# Substitutions in a minibinder against pregnancy-specific beta-1-glycoprotein 3

The starting design was a 69-residue minibinder that laid three strands against an Ig-like C2-type domain of human pregnancy-specific beta-1-glycoprotein 3. All structures and binding outcomes described here were computed, not measured.

Target sequence: PKPYITINNLNPRENKDVLAFTCEPKSENYTYIWWLNGQSLPVSPRVKRPIENRILILPSVTRNETGPYQCEIQDRYGGIRSYPVTLN

Starting design: EKLYRALLILVYEDENGELDVDVEELDKVTEEELEKYRKKFEKAKEKLKKEGLEVSFIFQSRLLSPDDQ

Here is the predicted structure of the unmutated complex.
Amino acid sequence: PKPYITINNLNPRENKDVLAFTCEPKSENYTYIWWLNGQSLPVSPRVKRPIENRILILPSVTRNETGPYQCEIQDRYGGIRSYPVTLN
Amino acid sequence: EKLYRALLILVYEDENGELDVDVEELDKVTEEELEKYRKKFEKAKEKLKKEGLEVSFIFQSRLLSPDDQ
């Protein structure tokens, strides 16, 4: 099935509000990948991916980081990306 | 008999300036259980603030329908 993203705040204040994205559904058989503007998000000490990458936490965002955001679920047969989410 | 799904997150910088997070994801919990976890996280937030850390607490919950079960 196609995954979907939930988010705590679609209207974050620049450089102020913490964002948490969740990729649904949860499954022990899935691995999770996050995409921003069609590119995988880089490893950074300021970007956290708890719960085995299913949750993406950004301590702040700038105007250049409004999206589109996607999550991708992968199993041994392939991967499927969510519909995109763009911040306002 | 109401059951909830919830996400509780603390985000803070440790004493070295590194970002750290504490996360709890709850499924099919009662309102009483949810309040217990919420109070636990609020207490943890206050402890970190007393240590001088900048702390953010994100709390999301959703009442589950019969279709969610």

On the binder's first strand, Leu7, Ile9 and Val11 rested on target Ile55, Ile57 and Val18, respectively. On the second, Leu19, Val21 and Val23 covered a patch including target Lys48, Pro50, Ile51 and Pro59. On the third, Ile58 and Gln60 met target Asn8. Binder Arg5, Glu13 and Glu25 formed salt bridges with target Glu24, Arg46 and Arg54, respectively. Each mutant was built from, and compared with, the working design, meaning the best one so far.

## R5K+L19F+E25R+S56D

This combination was predicted to diminish binding sharply. The binder adopted a different pose, without the salt bridges of its Arg5 and Glu25. Binder Leu19 had lain against target Arg46, Lys48 and Pro59, with a backbone hydrogen bond to Lys48, whereas Phe19 sat on target Ile51, Arg54 and Ile55. No single substitution could be blamed for the shift.

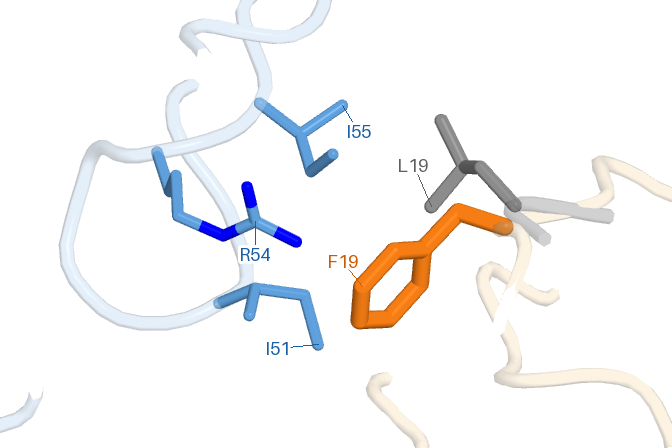
L19F near target Ile51, Arg54 and Ile55, with the old binder overlaid on the new pose (old side chain gray, new orange, target residues blue). Throughout, dashed lines are the polar contacts of just the one model drawn; the description keeps to bonds found in a majority of the models.

## V21W

Predicted affinity fell steeply with V21W. Like valine, the tryptophan touched target Lys48 and Ile57, but neighboring binder Leu19 lost both its packing and its backbone hydrogen bond with Lys48. The bulky ring probably kept the second strand from seating closely.

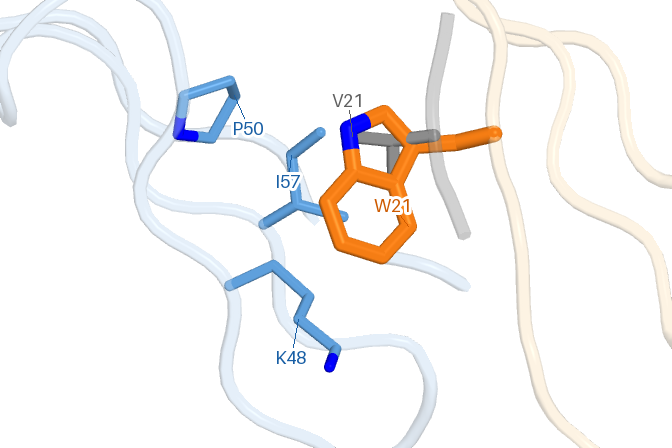
V21W with target Lys48, Pro50 and Ile57.

## L19T+D20N+V21I+E25D

Predicted binding was weaker for this mutant. Binder Ile21 kept the contacts of valine, and Asp25 still paired with target Arg54. Binder Thr19, however, lacked leucine's contact with target Arg46 and the backbone bond to target Lys48, a plausible but untested cause of the decline.

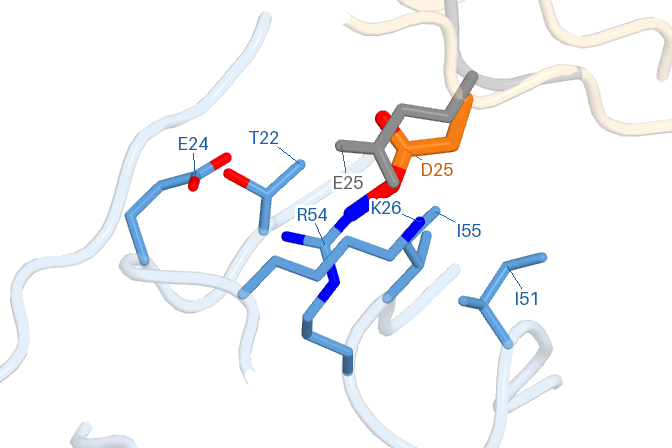
E25D among target Thr22, Glu24, Lys26, Ile51, Arg54 and Ile55.

## E13K

E13K was predicted to be harmless. The salt bridge to target Arg46 disappeared, and the lysine found no lasting partner. That ion pair apparently contributed little, although a new one between binder Glu25 and target Lys26 may have compensated.

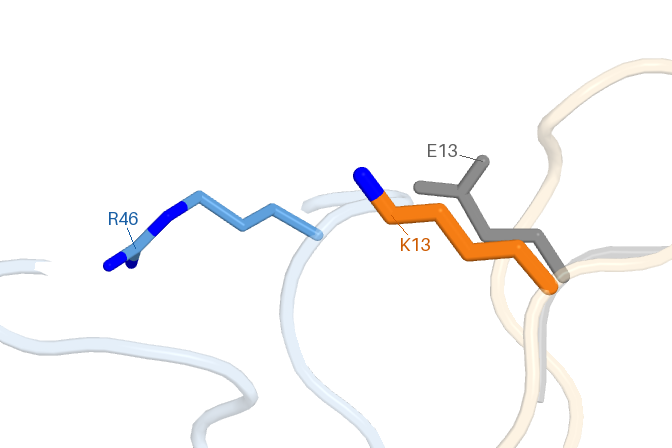
E13K beside target Arg46.

## E13F

E13F was predicted to boost binding. The phenylalanine gave up the salt bridge to target Arg46 and lay against target Pro59, a natural partner for an aromatic ring. Binder Val11 also reached target Ile57, Leu19 reached target Val47, and Glu25 paired with target Lys26. Since lysine had removed the same bridge without benefit, the added nonpolar packing probably explained the gain. This mutant became the working design.

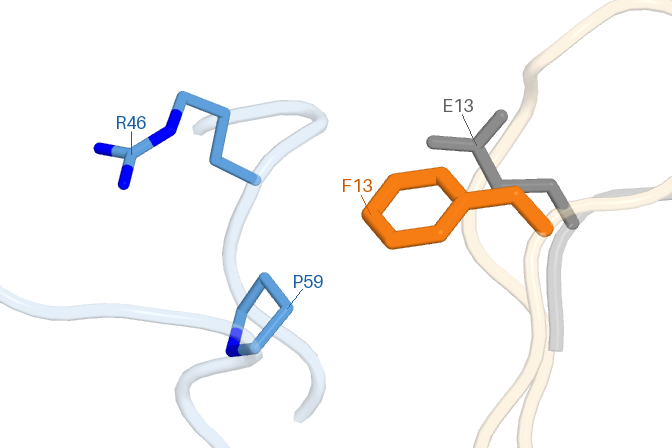
E13F with target Arg46 and Pro59.

## L10H

L10H was expected to reduce affinity greatly. Neither side chain made lasting contact with the target, yet binder Val11, Phe13 and Leu19 lost their hold on target Ile57, Pro59 and Arg46, respectively. The effect seemed indirect: leucine may have supported the binder's own fold in a way that the more polar histidine could not.

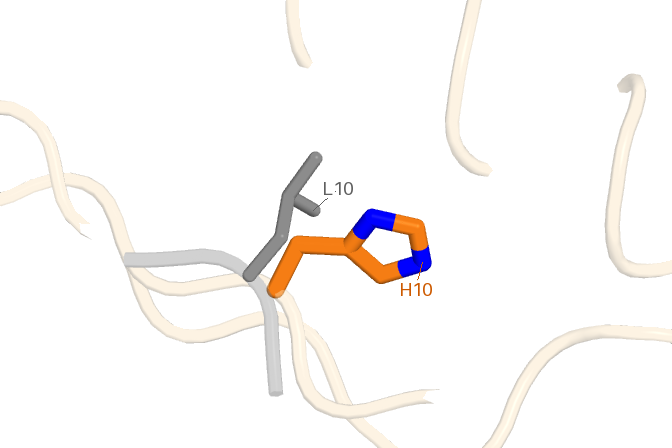
L10H, with no target residue close enough to be drawn.

## S56T

Predicted affinity held steady with S56T. Both serine and threonine rested on target Val18, so the extra methyl group appeared to fit without adding anything useful. The working design kept serine.

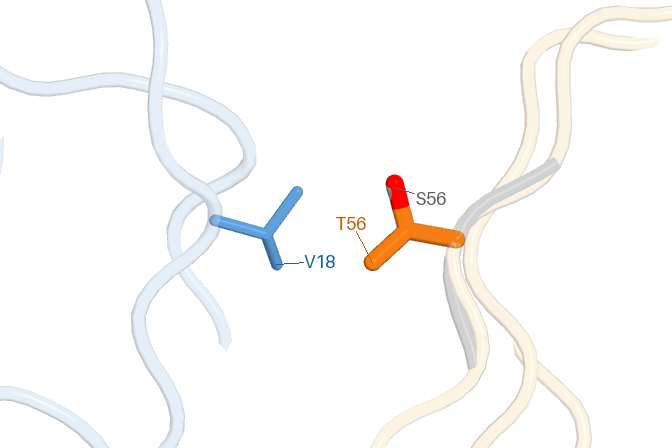
S56T beside target Val18.

## F13Y+V21Y+I58H+Q60V

Predicted binding was much weaker with these substitutions. Binder Tyr13 only grazed target Pro59, Tyr21 exchanged target Ile57 for Pro50, and His58 no longer reached target Asn8. Binder Leu19 also lost target Arg46 and Val47. The result echoed V21W in suggesting that position 21 had little room for a ring, although that substitution was not isolated here.

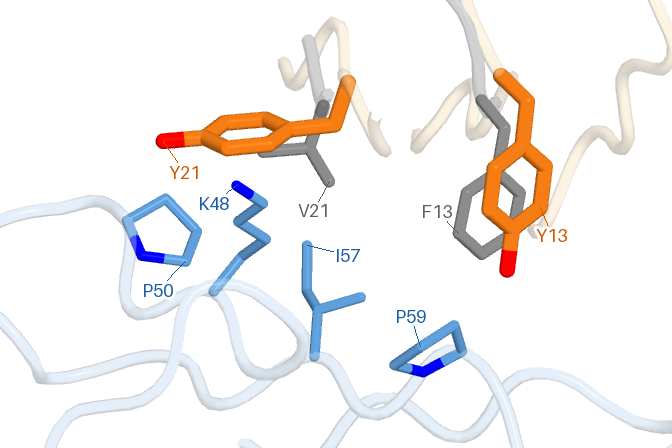
V21Y and F13Y with target Lys48, Pro50, Ile57 and Pro59.

## Q60M

Q60M was predicted to leave binding essentially unchanged. Methionine kept glutamine's contact with target Asn8 and extended to target Ile7, while binder Ile58 gained target Ala20. The extra packing brought no evident benefit, and the substitution was not retained at this stage.

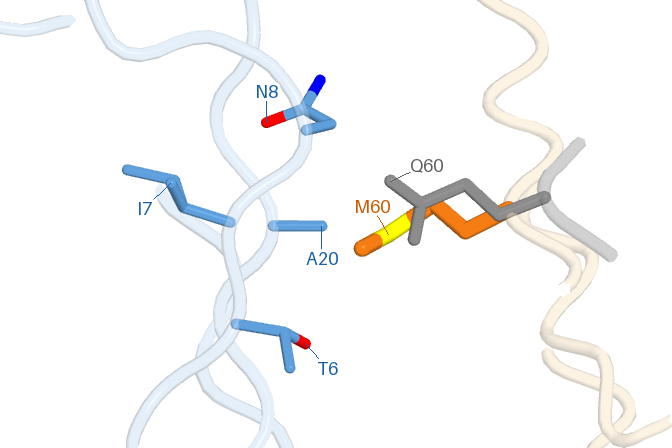
Q60M with target Thr6, Ile7, Asn8 and Ala20.

## L8A+F13K+E54D+S56D

This set was predicted to be very harmful. Binder Lys13 lost the contact with target Pro59, and Asp56 lost that with target Val18. Binder positions 8 and 54 had no lasting target partner before or after. Lysine at position 13 had earlier matched glutamate, so losing the ring probably explained only part of the drop. Charge beside a valine, or weaker internal support from Ala8, may have added to it.

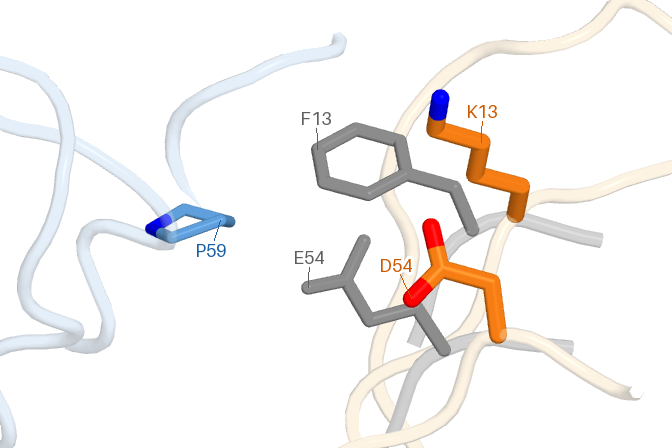
F13K and E54D, with target Pro59.

## R5H+F13L+E25A+S56L

Predicted affinity dropped far below that of the working design with this mutant. No reliable pose emerged, so new contacts could not be read. The substitutions removed binder Arg5, which had paired with target Glu24, and binder Glu25, which had paired with target Lys26 and Arg54. Losing these charges may have left the strands poorly located.

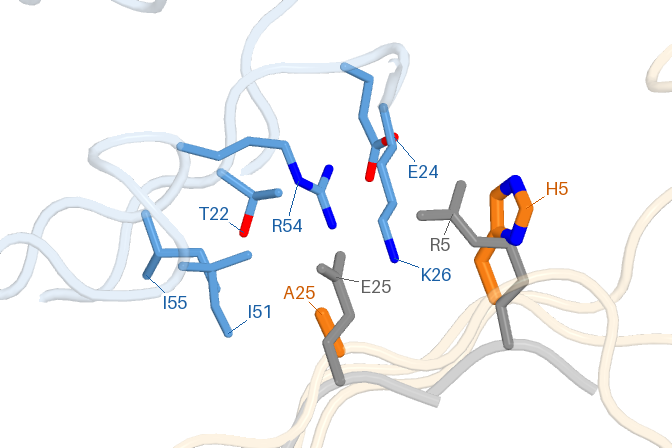
E25A and R5H with target Thr22, Glu24, Lys26, Ile51, Arg54 and Ile55.

## I9V+E25K+S56F+Q60E

These substitutions were expected to reduce affinity severely. The binder's placement was uncertain. In the earlier pose, binder Lys25 would have faced the like charges of target Lys26 and Arg54, and Val9 would have offered less surface to target Ile57. Either could have contributed.

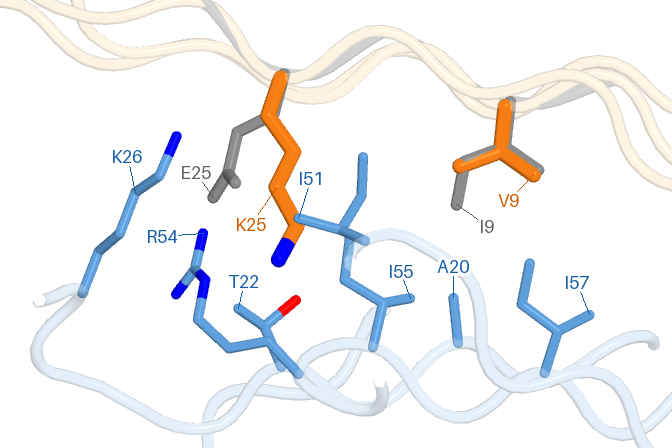
E25K and I9V overlaid on the earlier design's pose, with target Ala20, Thr22, Lys26, Ile51, Arg54, Ile55 and Ile57.

## R5Y+I9L+E25K+Q60N

This mutant was predicted to diminish binding markedly. It too lacked a dependable pose. It repeated the charge reversal at binder position 25 and removed the arginine that had paired with target Glu24. Poorer charge matching was a reasonable suspect, though the individual effects could not be separated.

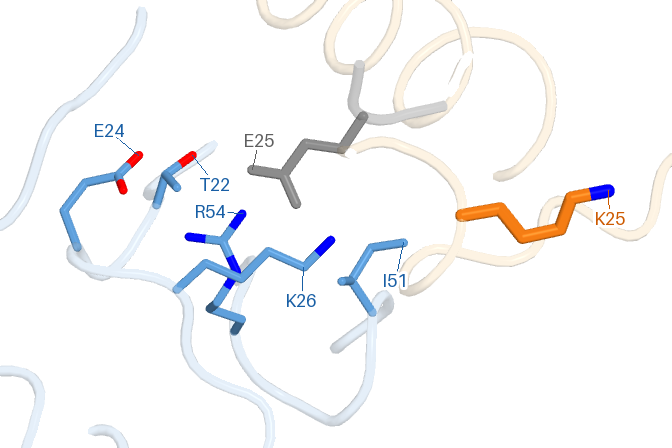
E25K overlaid on the earlier design's pose, with target Thr22, Glu24, Lys26, Ile51 and Arg54.

## L19V+V23A+E25Q+I58A

Predicted binding was far weaker with this combination. The mutant could not be placed with confidence. It shortened binder Leu19, Val23 and Ile58, which had covered target residues including Pro59, Ile51 and Val18, respectively, and it neutralized binder Glu25. The combined loss of nonpolar surface and charge probably left too little to hold it.

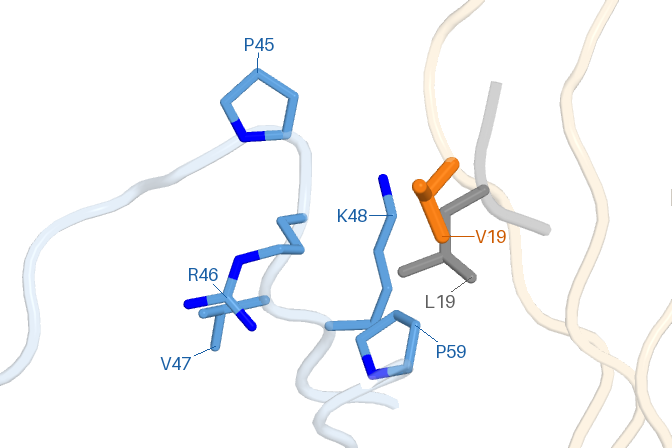
L19V with target Pro45, Arg46, Val47, Lys48 and Pro59.

## E25Y

Predicted affinity fell with E25Y. Tyrosine lay against target Arg54 but could not replace glutamate's salt bridges to that residue and target Lys26. This single substitution suggested that the acid was useful, despite the nearby like charge of target Glu24.

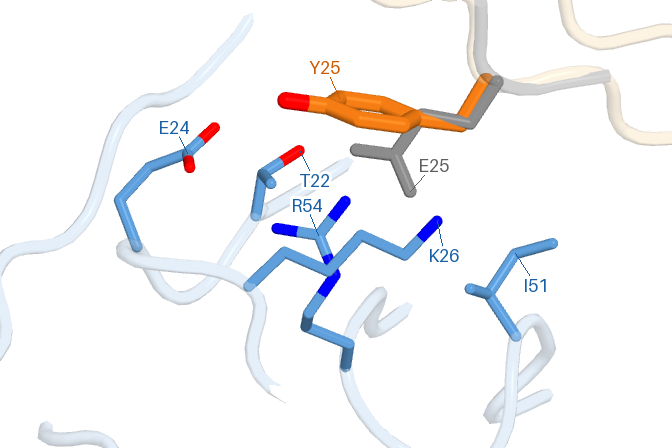
E25Y with target Thr22, Glu24, Lys26, Ile51 and Arg54.

## E1M+L7H+Y37E+Q60M

This combination was expected to enhance affinity. Binder Met60 spread beyond target Asn8 to Thr6, Ile7, Ala20 and Thr22, while His7 kept leucine's contact with target Ile55. Binder Asp27 gained a salt bridge to target Lys26, and binder positions 1 and 37 still made no lasting contact. Because Q60M alone had been neutral, the gain apparently required at least one of the other substitutions. All were carried forward.

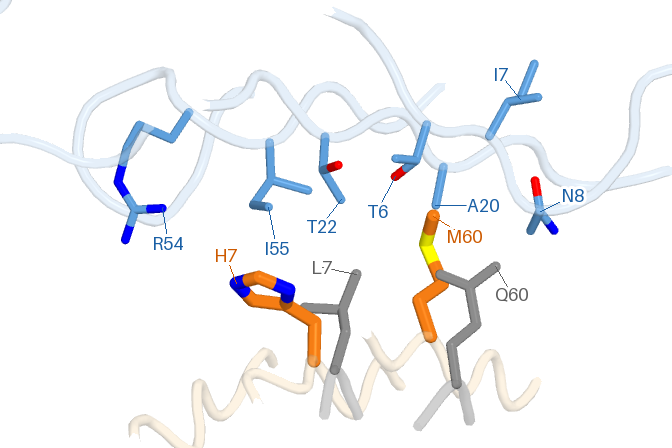
Q60M and L7H with target Thr6, Ile7, Asn8, Ala20, Thr22, Arg54 and Ile55.

## The final design

The best design overall combined E13F with E1M+L7H+Y37E+Q60M. Its predicted binding was much stronger than that of the starting design, and its interface was modelled with confidence.

Final design: MKLYRAHLILVYFDENGELDVDVEELDKVTEEELEKERKKFEKAKEKLKKEGLEVSFIFMSRLLSPDDQ

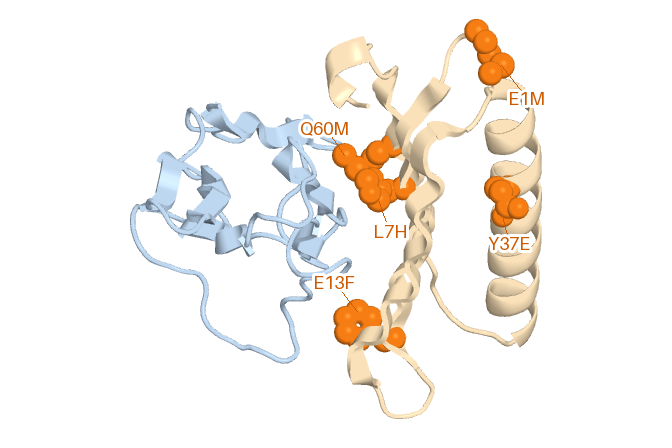
The final complex, with the target pale blue, the binder pale orange and side chains that differ from the start as orange spheres.

## What the predictions favored

The predictions favored a largely aliphatic face: binder Ile9 on target Ile57, Val11 and Ile58 on target Val18, Leu19 against target Arg46, Lys48 and Pro59, a compact Val21 on target Lys48 and Ile57, and Val23 on target Pro50 and Ile51. Serine or threonine served equally at binder position 56. Phenylalanine was favored over a charge at position 13, although its contact with target Pro59 was not evident in the final model. Binder His7 and Met60 were favorable only as part of a combination.

Complementary charges bordered this face, with binder Glu25 and Asp27 meeting the basic patch of target Lys26 and Arg54, and binder Arg5 and Arg62 meeting target Glu24. The predictions argued against a bulky ring at binder position 21, loss of the acid at position 25, and histidine in place of Leu10, which seemed to matter without touching the target.